The target is the ribonuclease P protein component from Bacteroidota.

Target sequence: MVLKEKFTFKKAERLKSRKRIEQLFREGKHFFQYPFKVYFKASSPDGSIHRGAPLQAGVGVSSRNFKKAVERNRVKRVVRECYRLQKSPLHEQLLKSGHNLDLFFIYTARELPDFPVLKEKLQLILSRLILLINEKNTPDI

Starting minibinder sequence: PPPSRAEQRSNFQDLLDVMEAMPEDGGDGAADVDEDADEPTVDEFGFYPFNKKQHLAMVERLRELMRELQ

Predicted starting complex, target first:
């Protein structure tokens, strides 16, 4: 069933903590899957109740590729829309497993994104993340 | 096992490159953010984790970390 909350991107789902972002880039894993470099760090709750959503994400765009702020903001908007529409399966897997996931997407292409193409590319990345989260249920995989 | 110092430096450089893209007084800080809208909207800062002040503080922190990891 499609619900309003299924397609929202709430404040609690934003990766905003400076310490969490630092830990993500210090200790997290990453992979490249055009057009994104994807940083991610999964963790198990340690009994703390202060964490908001189990899935938190941020997006970055380098000025090396886009000199105008309008262009960088347009990239961020398109990425947010694609993410918001497709994140729910990953969010549900995290709820089932009891794990948390911090994400940071870095858009590495030099051209402005085409929405249908970016949506397809991001869907593949999110599907890959689901597989990675499921593998963590078996430590030797 | 945790990443090596060289790997950590490379990762923090990626983040620094992203963070240095934002101007101190530029337009990225002017947009309204509406994360709870009923209809999906594209906004300028809905995905970006920092306001301007937090951004500058993070850039300063990253430069310090990069010096420590050399």
């Amino acid at each position: 069933m499609v619900l309003k909350e299924k397609f929202t991107f709430k404040k609690a789902e934003r990766l905003k903590s400076r310490k969490r972002i630092e830990q993500l880039f210090r200790e997290g894993k990453h992979f490249f899957q055009y057009p994104f470099k994807v940083y991610f760090k999964a963790s198990s709750p340690d009994g703390s109740i202060h964490r908001g959503a189990p899935l938190q994400a941020g997006v970055g765009v380098s000025s090396r590729n886009f000199k105008k702020a309008v262009e960088r903001n347009r990239v961020k908007r398109v990425v947010r829309e694609c993410y918001r529409l497709q994140k729910s399966p990953l969010h549900e897997q995290l709820l089932k497993s009891g794990h948390n996931l911090d994400l940071f997407f870095i858009y590495t292409a030099r051209e402005l994104p085409d929405f249908p193409v970016l949506k397809e590319k991001l869907q593949l990345i999110l599907s890959r993340l689901i597989l990675l989260i499921n593998e963590k249920n078996t430590p030797d995989i | 096992p945790p990443p090596s110092r060289a790997e950590q430096r490379s990762n923090f450089q990626d983040l620094l490159d992203v963070m240095e893209a934002m101007p101190e007084d530029g337009g990225d800080g002017a947009a309204d953010v509406d994360e709870d809208a009923d209809e999906p909207t594209v906004d300028e800062f809905g995905f970006y984790p920092f306001n301007k002040k937090q951004h500058l503080a993070m850039v300063e922190r990253l430069r310090e970390l990069m010096r420590e990891l050399q």

All structures and effects on binding described here are computed predictions, and none has been measured.

## Step 1: F45D

Binder Phe45 lies in a loop with no persistent target contact. Predicted binding is essentially unchanged by F45D, and the starting design remains the incumbent. Aspartate also finds no partner, which probably explains the indifference.

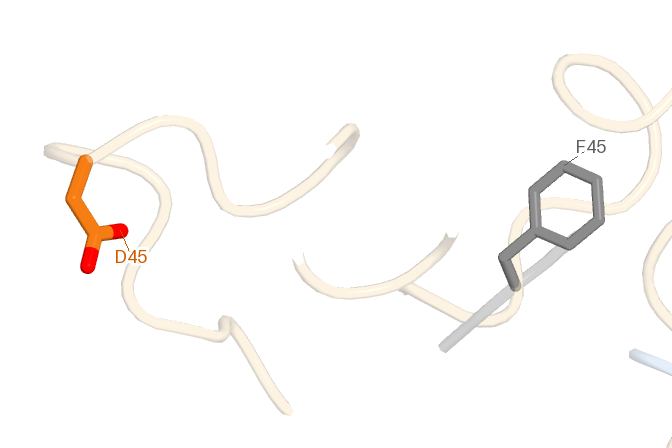
F45D, with the old side chain in gray and the new in orange; target residues, blue in other close-ups, are too distant to appear. These views use one predicted model apiece and draw its polar contacts as dashes; the text follows the consensus of the predictions, so the two can differ.

## Step 2: V33D

V33D puts a charge on a binder loop position that does not engage the target. The calculation has no clear preference, so the edit is dropped. Asp33 is equally unengaged, and binder Gly46 loses its backbone hydrogen bond to target Arg14 at no evident cost.

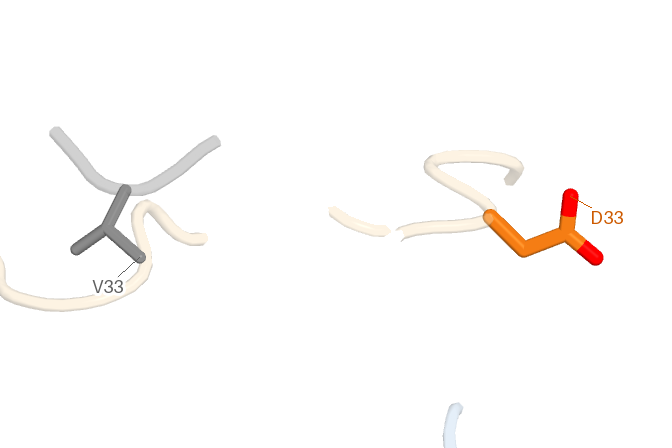
V33D in an overlay of the two binders, with no target residue nearby.

## Step 3: L15M, A21N, P23W

Leu15, in binder helix 1, rests against target Ile21 and Phe25. In the following loop, Ala21 meets target Ser63 and hydrogen-bonds through its backbone to Arg72, which binder Pro23 grazes. The edits bring a large predicted loss and are discarded. The variant cannot be placed reliably, so contacts cannot identify the cause.

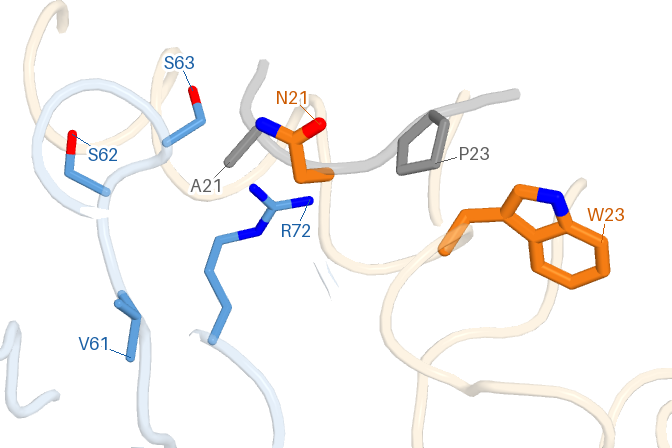
A21N and P23W with target Val61, Ser62, Ser63 and Arg72.

## Step 4: F45I, Y48T, F50Q

Binder Phe45 has no stable partner, Tyr48 in strand 2 brushes target Lys76, and loop residue Phe50 lies against target Arg18 and Ile21. Predicted affinity holds about level, and the incumbent stays. The pose shifts, none of the new side chains engages, and binder Phe47 leaves target Phe9 and Arg80. This segment may contribute little as initially placed.

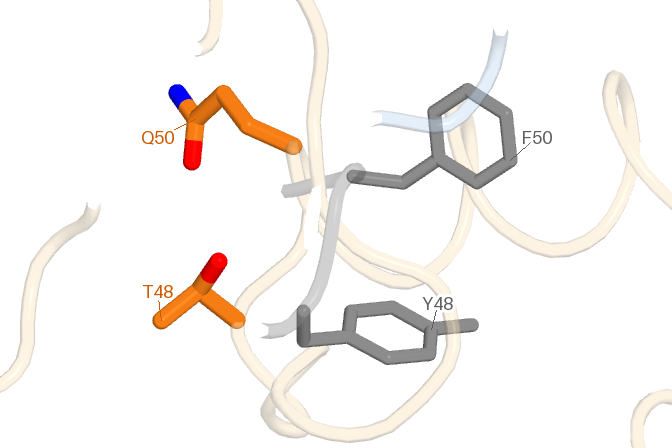
F50Q and Y48T in overlay, with no target residue in range.

## Step 5: D14W

Asp14, in binder helix 1, forms a salt bridge with target Lys37 and a hydrogen bond with Tyr39. D14W leaves predicted binding about the same and is not retained. In a shifted pose, tryptophan covers target Lys37, Tyr39, Ile106 and Thr108, so broader packing may offset the lost polar bonds.

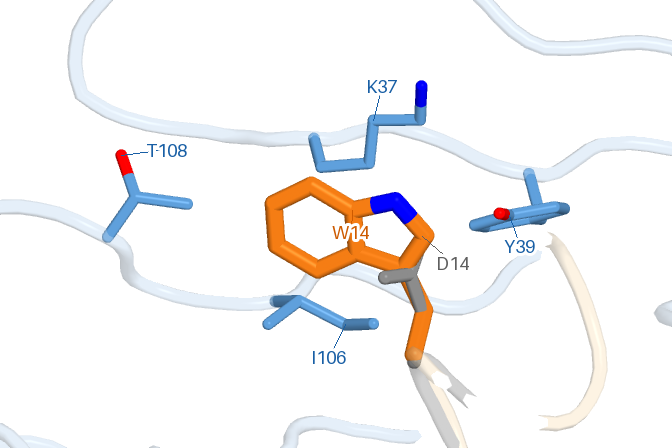
D14W beside target Lys37, Tyr39, Ile106 and Thr108.

## Step 6: Q13R, F47M, P49L

Gln13, in binder helix 1, makes no lasting contact. In strand 2, Phe47 lies against target Phe9, Val59, Val79, Arg80 and Tyr83, while Pro49 skims target Leu15 and Lys16. Predicted affinity rises sharply, and this variant becomes the incumbent.

The binder repositions, with Met47 against target Ala57, Arg80 and Tyr83, and Leu49 against target Arg80. Binder Gly46 and Tyr48 now make backbone hydrogen bonds with target Ala57. Binder Asp28 gains a salt bridge to target Arg80, while Met22 and Glu39 gain hydrogen bonds to target Arg72 and Arg18, respectively.

Replacing proline restores a backbone NH and may help the strand pair with the target, although no edit is tested alone. Binder Arg13 sits near target Arg64, a like charge, and may simply be tolerated.

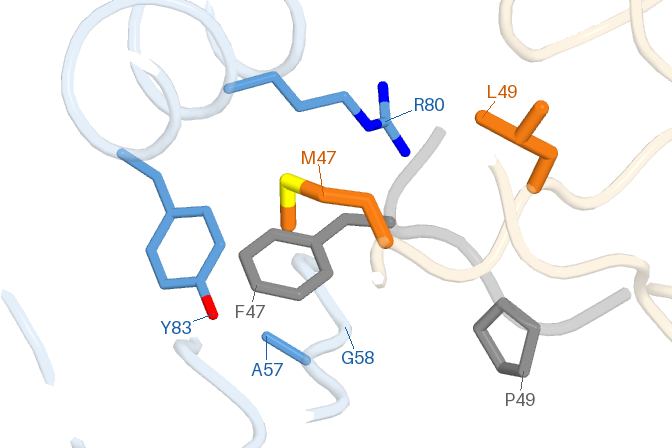
F47M and P49L in overlay, with target Ala57, Gly58, Arg80 and Tyr83.

## Step 7: D14A, A21M, M22G

Binder Asp14 bonds to target Lys37 and Tyr39, Ala21 nestles against target Ser62, Ser63 and Arg72, and the Met22 backbone bonds to that arginine. The combination is disfavored by the calculation and set aside. Ala14 and Gly22 keep only marginal contacts, Met21 has no steady one, and binder Asn11 loses its hydrogen bond to target Tyr39. Unlike tryptophan, alanine at position 14 offers little compensating packing, which may be part of the cause.

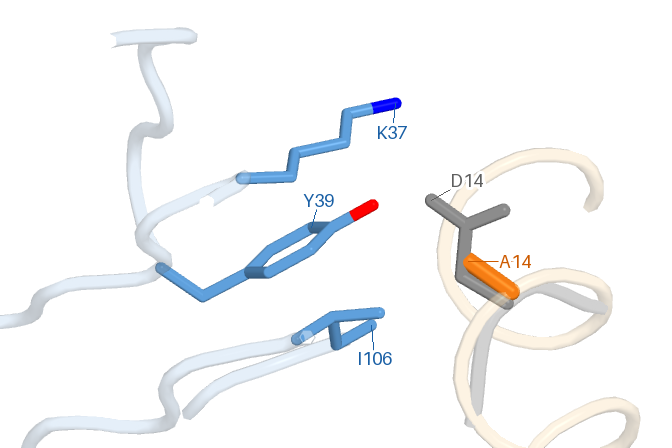
D14A with target Lys37, Tyr39 and Ile106.

## Step 8: G46M

Gly46, in binder strand 2, pairs backbone to backbone with target Ala57. With G46M, predicted binding is greatly reduced, so glycine stays. The pairing disappears, the pose moves, and binder Gln8 and Leu15 leave target Arg26 and Phe104, respectively. The paired strand probably needs glycine's small size or conformational freedom.

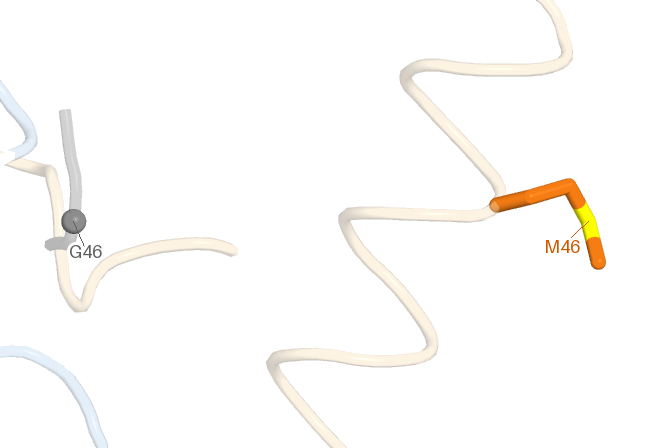
G46M in overlay, with no target residue close enough to show.

## Step 9: V42N, G46Y, Y48Q

Val42, in binder strand 1, touches target Gln56. Binder Gly46 and Tyr48 pair with target Ala57, and the tyrosine also contacts target Ile21, Gln56 and Gly58. A large predicted loss follows, and the incumbent stands. All three positions disengage as the pose shifts. The resemblance to G46M suggests that losing glycine could suffice, though the other edits may contribute.

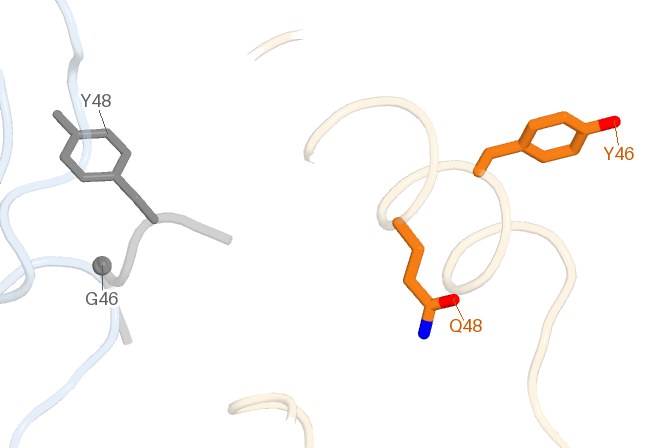
Y48Q and G46Y in overlay, without nearby target residues.

## Step 10: A37Y, A57W, R61K

Binder loop residue Ala37 has no regular partner. In binder helix 2, Ala57 grazes target Arg18, and Arg61 forms a salt bridge with target Glu22. The calculation strongly disfavors the set, which is dropped. Tyr37 reaches target Arg14, Trp57 meets target Arg18 and Ile21, and Lys61 keeps the bridge. However, binder Asn11 loses its bond to the target Phe25 backbone, so disturbance of helix 1 may outweigh the added packing.

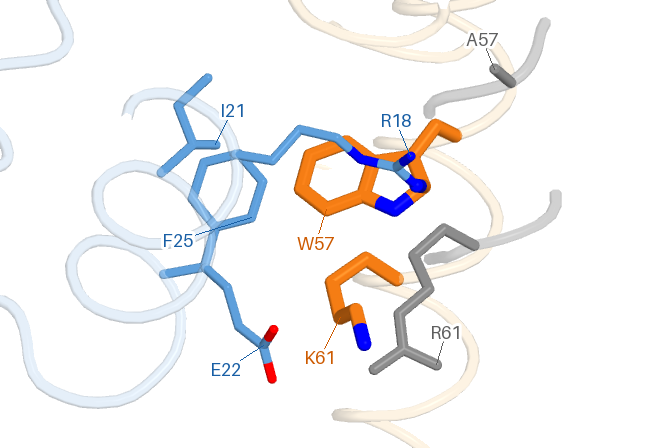
R61K and A57W with target Arg18, Ile21, Glu22 and Phe25.

## Step 11: P40Q

Pro40, in a binder loop, sits against target Ser17. Predicted affinity falls with P40Q, and proline is kept. Glutamine only brushes target Arg14, Leu15 and Ser17, while binder Glu39 and Tyr48 lose hydrogen bonds to target Arg18 and Gln56, respectively. Proline's rigidity may hold these neighbors in place.

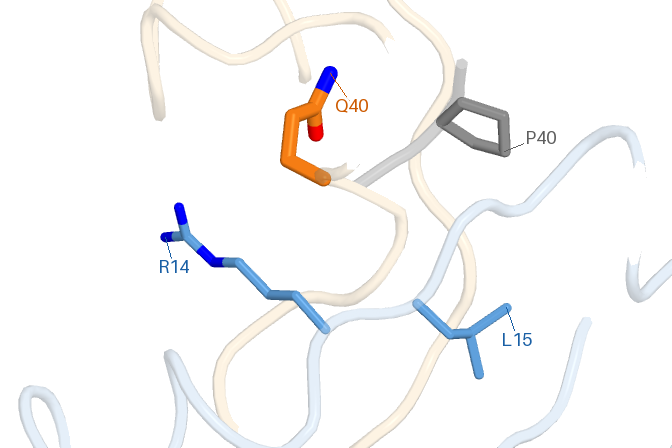
P40Q in overlay, with target Arg14 and Leu15.

## Step 12: N11L

Asn11, in binder helix 1, hydrogen-bonds to target Tyr39 and the Phe25 backbone. N11L produces a large predicted loss and is rejected. Leucine touches target His30 and Tyr39, but its side chain can make neither bond. Because the two residues are similar in size, the polar amide is probably what matters.

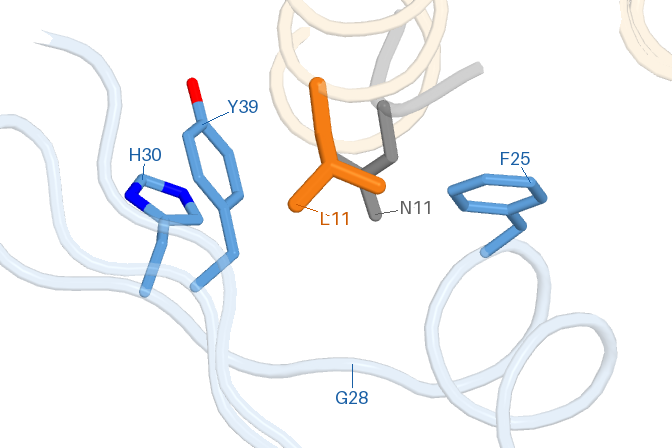
N11L among target Phe25, Gly28, His30 and Tyr39.

## Step 13: F45D

In the incumbent, binder Phe45 now lies against target Arg84 and Lys87. Predicted binding is improved by F45D, which is carried forward. Aspartate keeps both neighbors, and binder Met58 gains contact with target Ile21. A negative charge plausibly suits this basic patch, although no salt bridge is modelled. The same edit was neutral in step 1, when the position had no partner.

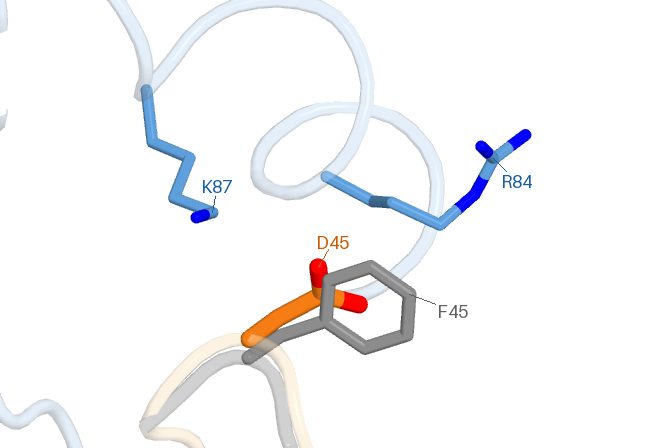
F45D next to target Arg84 and Lys87.

## Step 14: N51S

Binder Asn51 occupies a loop and has no sustained target contact. N51S reduces predicted binding and is not adopted. Serine is also unengaged, yet binder Glu24 leaves target Val70 and Leu49 leaves target Arg80. Local contacts do not explain the result, which may be indirect.

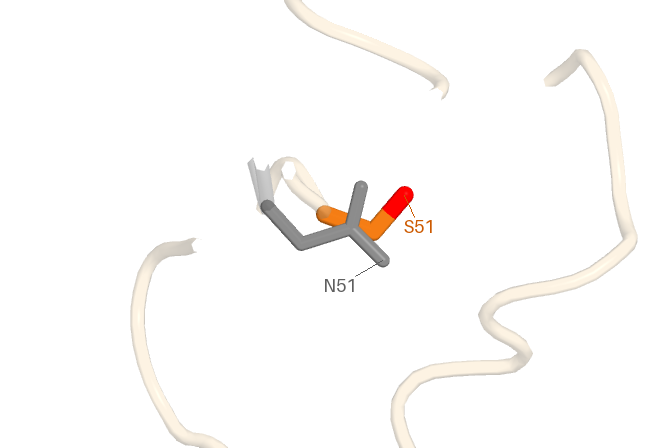
N51S, with no target residue within drawing distance.

## Step 15: Q8Y, A21Y, A57W

Gln8, in binder helix 1, hydrogen-bonds to target Arg26. Binder Ala21 adjoins target Ser62, Ser63 and Arg72, and binder Ala57 skims target Arg18. Predicted affinity falls steeply, leaving the incumbent in place. Tyr8 touches target Arg26 without the bond, Tyr21 retains only target Ser63, and Trp57 lies on target Arg18. Binder Met22 also loses its bond to target Arg72. The bulky rings may spoil a close fit, but their effects cannot be separated.

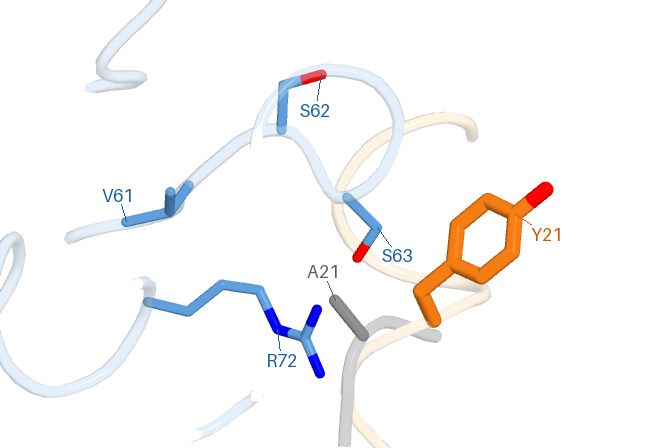
A21Y with target Val61, Ser62, Ser63 and Arg72.

## Step 16: F50Y

Binder Phe50, just beyond strand 2, rests on target Ile21. F50Y is strongly disfavored by the calculation and is not kept. Tyrosine disengages, the pose shifts, and binder Asp28 loses its salt bridge to target Lys76. The hydroxyl may be hard to accommodate beside a nonpolar residue. Any such constraint seems specific to this pose, since glutamine was tolerated among the edits of step 4.

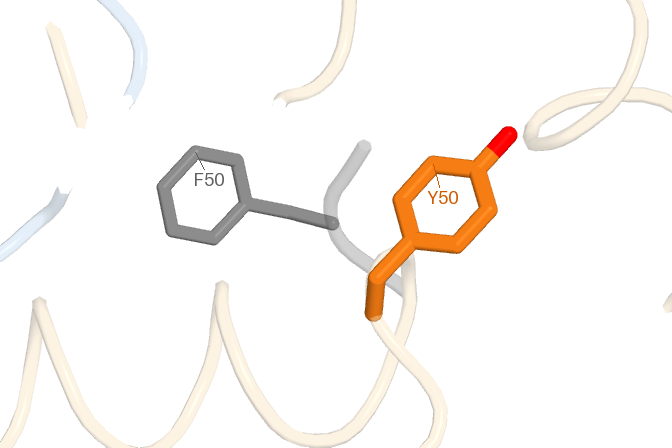
F50Y in overlay, with no target residue near enough to draw.

## Final design and target preferences

The best design comes from step 13 and carries Q13R, F45D, F47M and P49L, a large predicted gain over the start with a confidently modelled interface.

Final sequence: PPPSRAEQRSNFRDLLDVMEAMPEDGGDGAADVDEDADEPTVDEDGMYLFNKKQHLAMVERLRELMRELQ

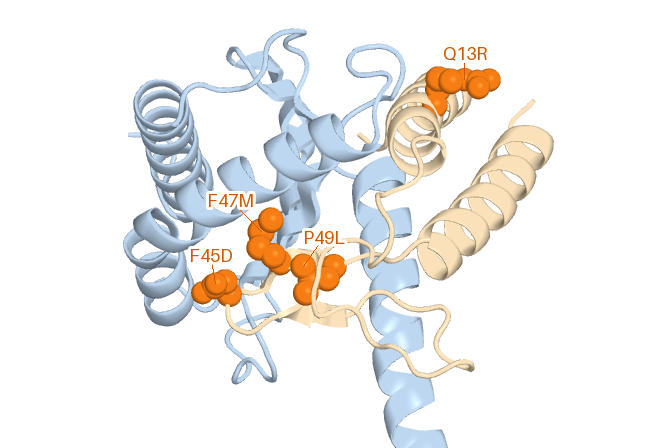
The final complex, with the target in pale blue, the binder in pale orange and the altered side chains as orange spheres.

The predictions favor a binder strand that pairs with the target backbone at Ala57. Its best version has glycine at 46, tyrosine at 48 and nonpolar Met47 and Leu49 against target Arg80. Flanking it are a rigid Pro40, an acidic Asp45 facing target Arg84 and Lys87, Phe50 on target Ile21, and Asn51.

Along binder helix 1, they favor a hydrogen-bonding amide at 11, while position 14 appears to accept either an acid or, in the starting design, a large ring. Nonpolar Phe12, Leu15 and Val18 cover target Phe25, Phe104 and Ile106. Binder Asp17, Asp28 and Glu39 pair with basic target residues, though no edit tests them.

The calculation disfavors a bulky residue at binder position 46, leucine at 11, glutamine at 40, tyrosine at 50 and serine at 51. Enlarging binder Ala21 or Ala57 also accompanies predicted losses, but that evidence comes only from combined edits.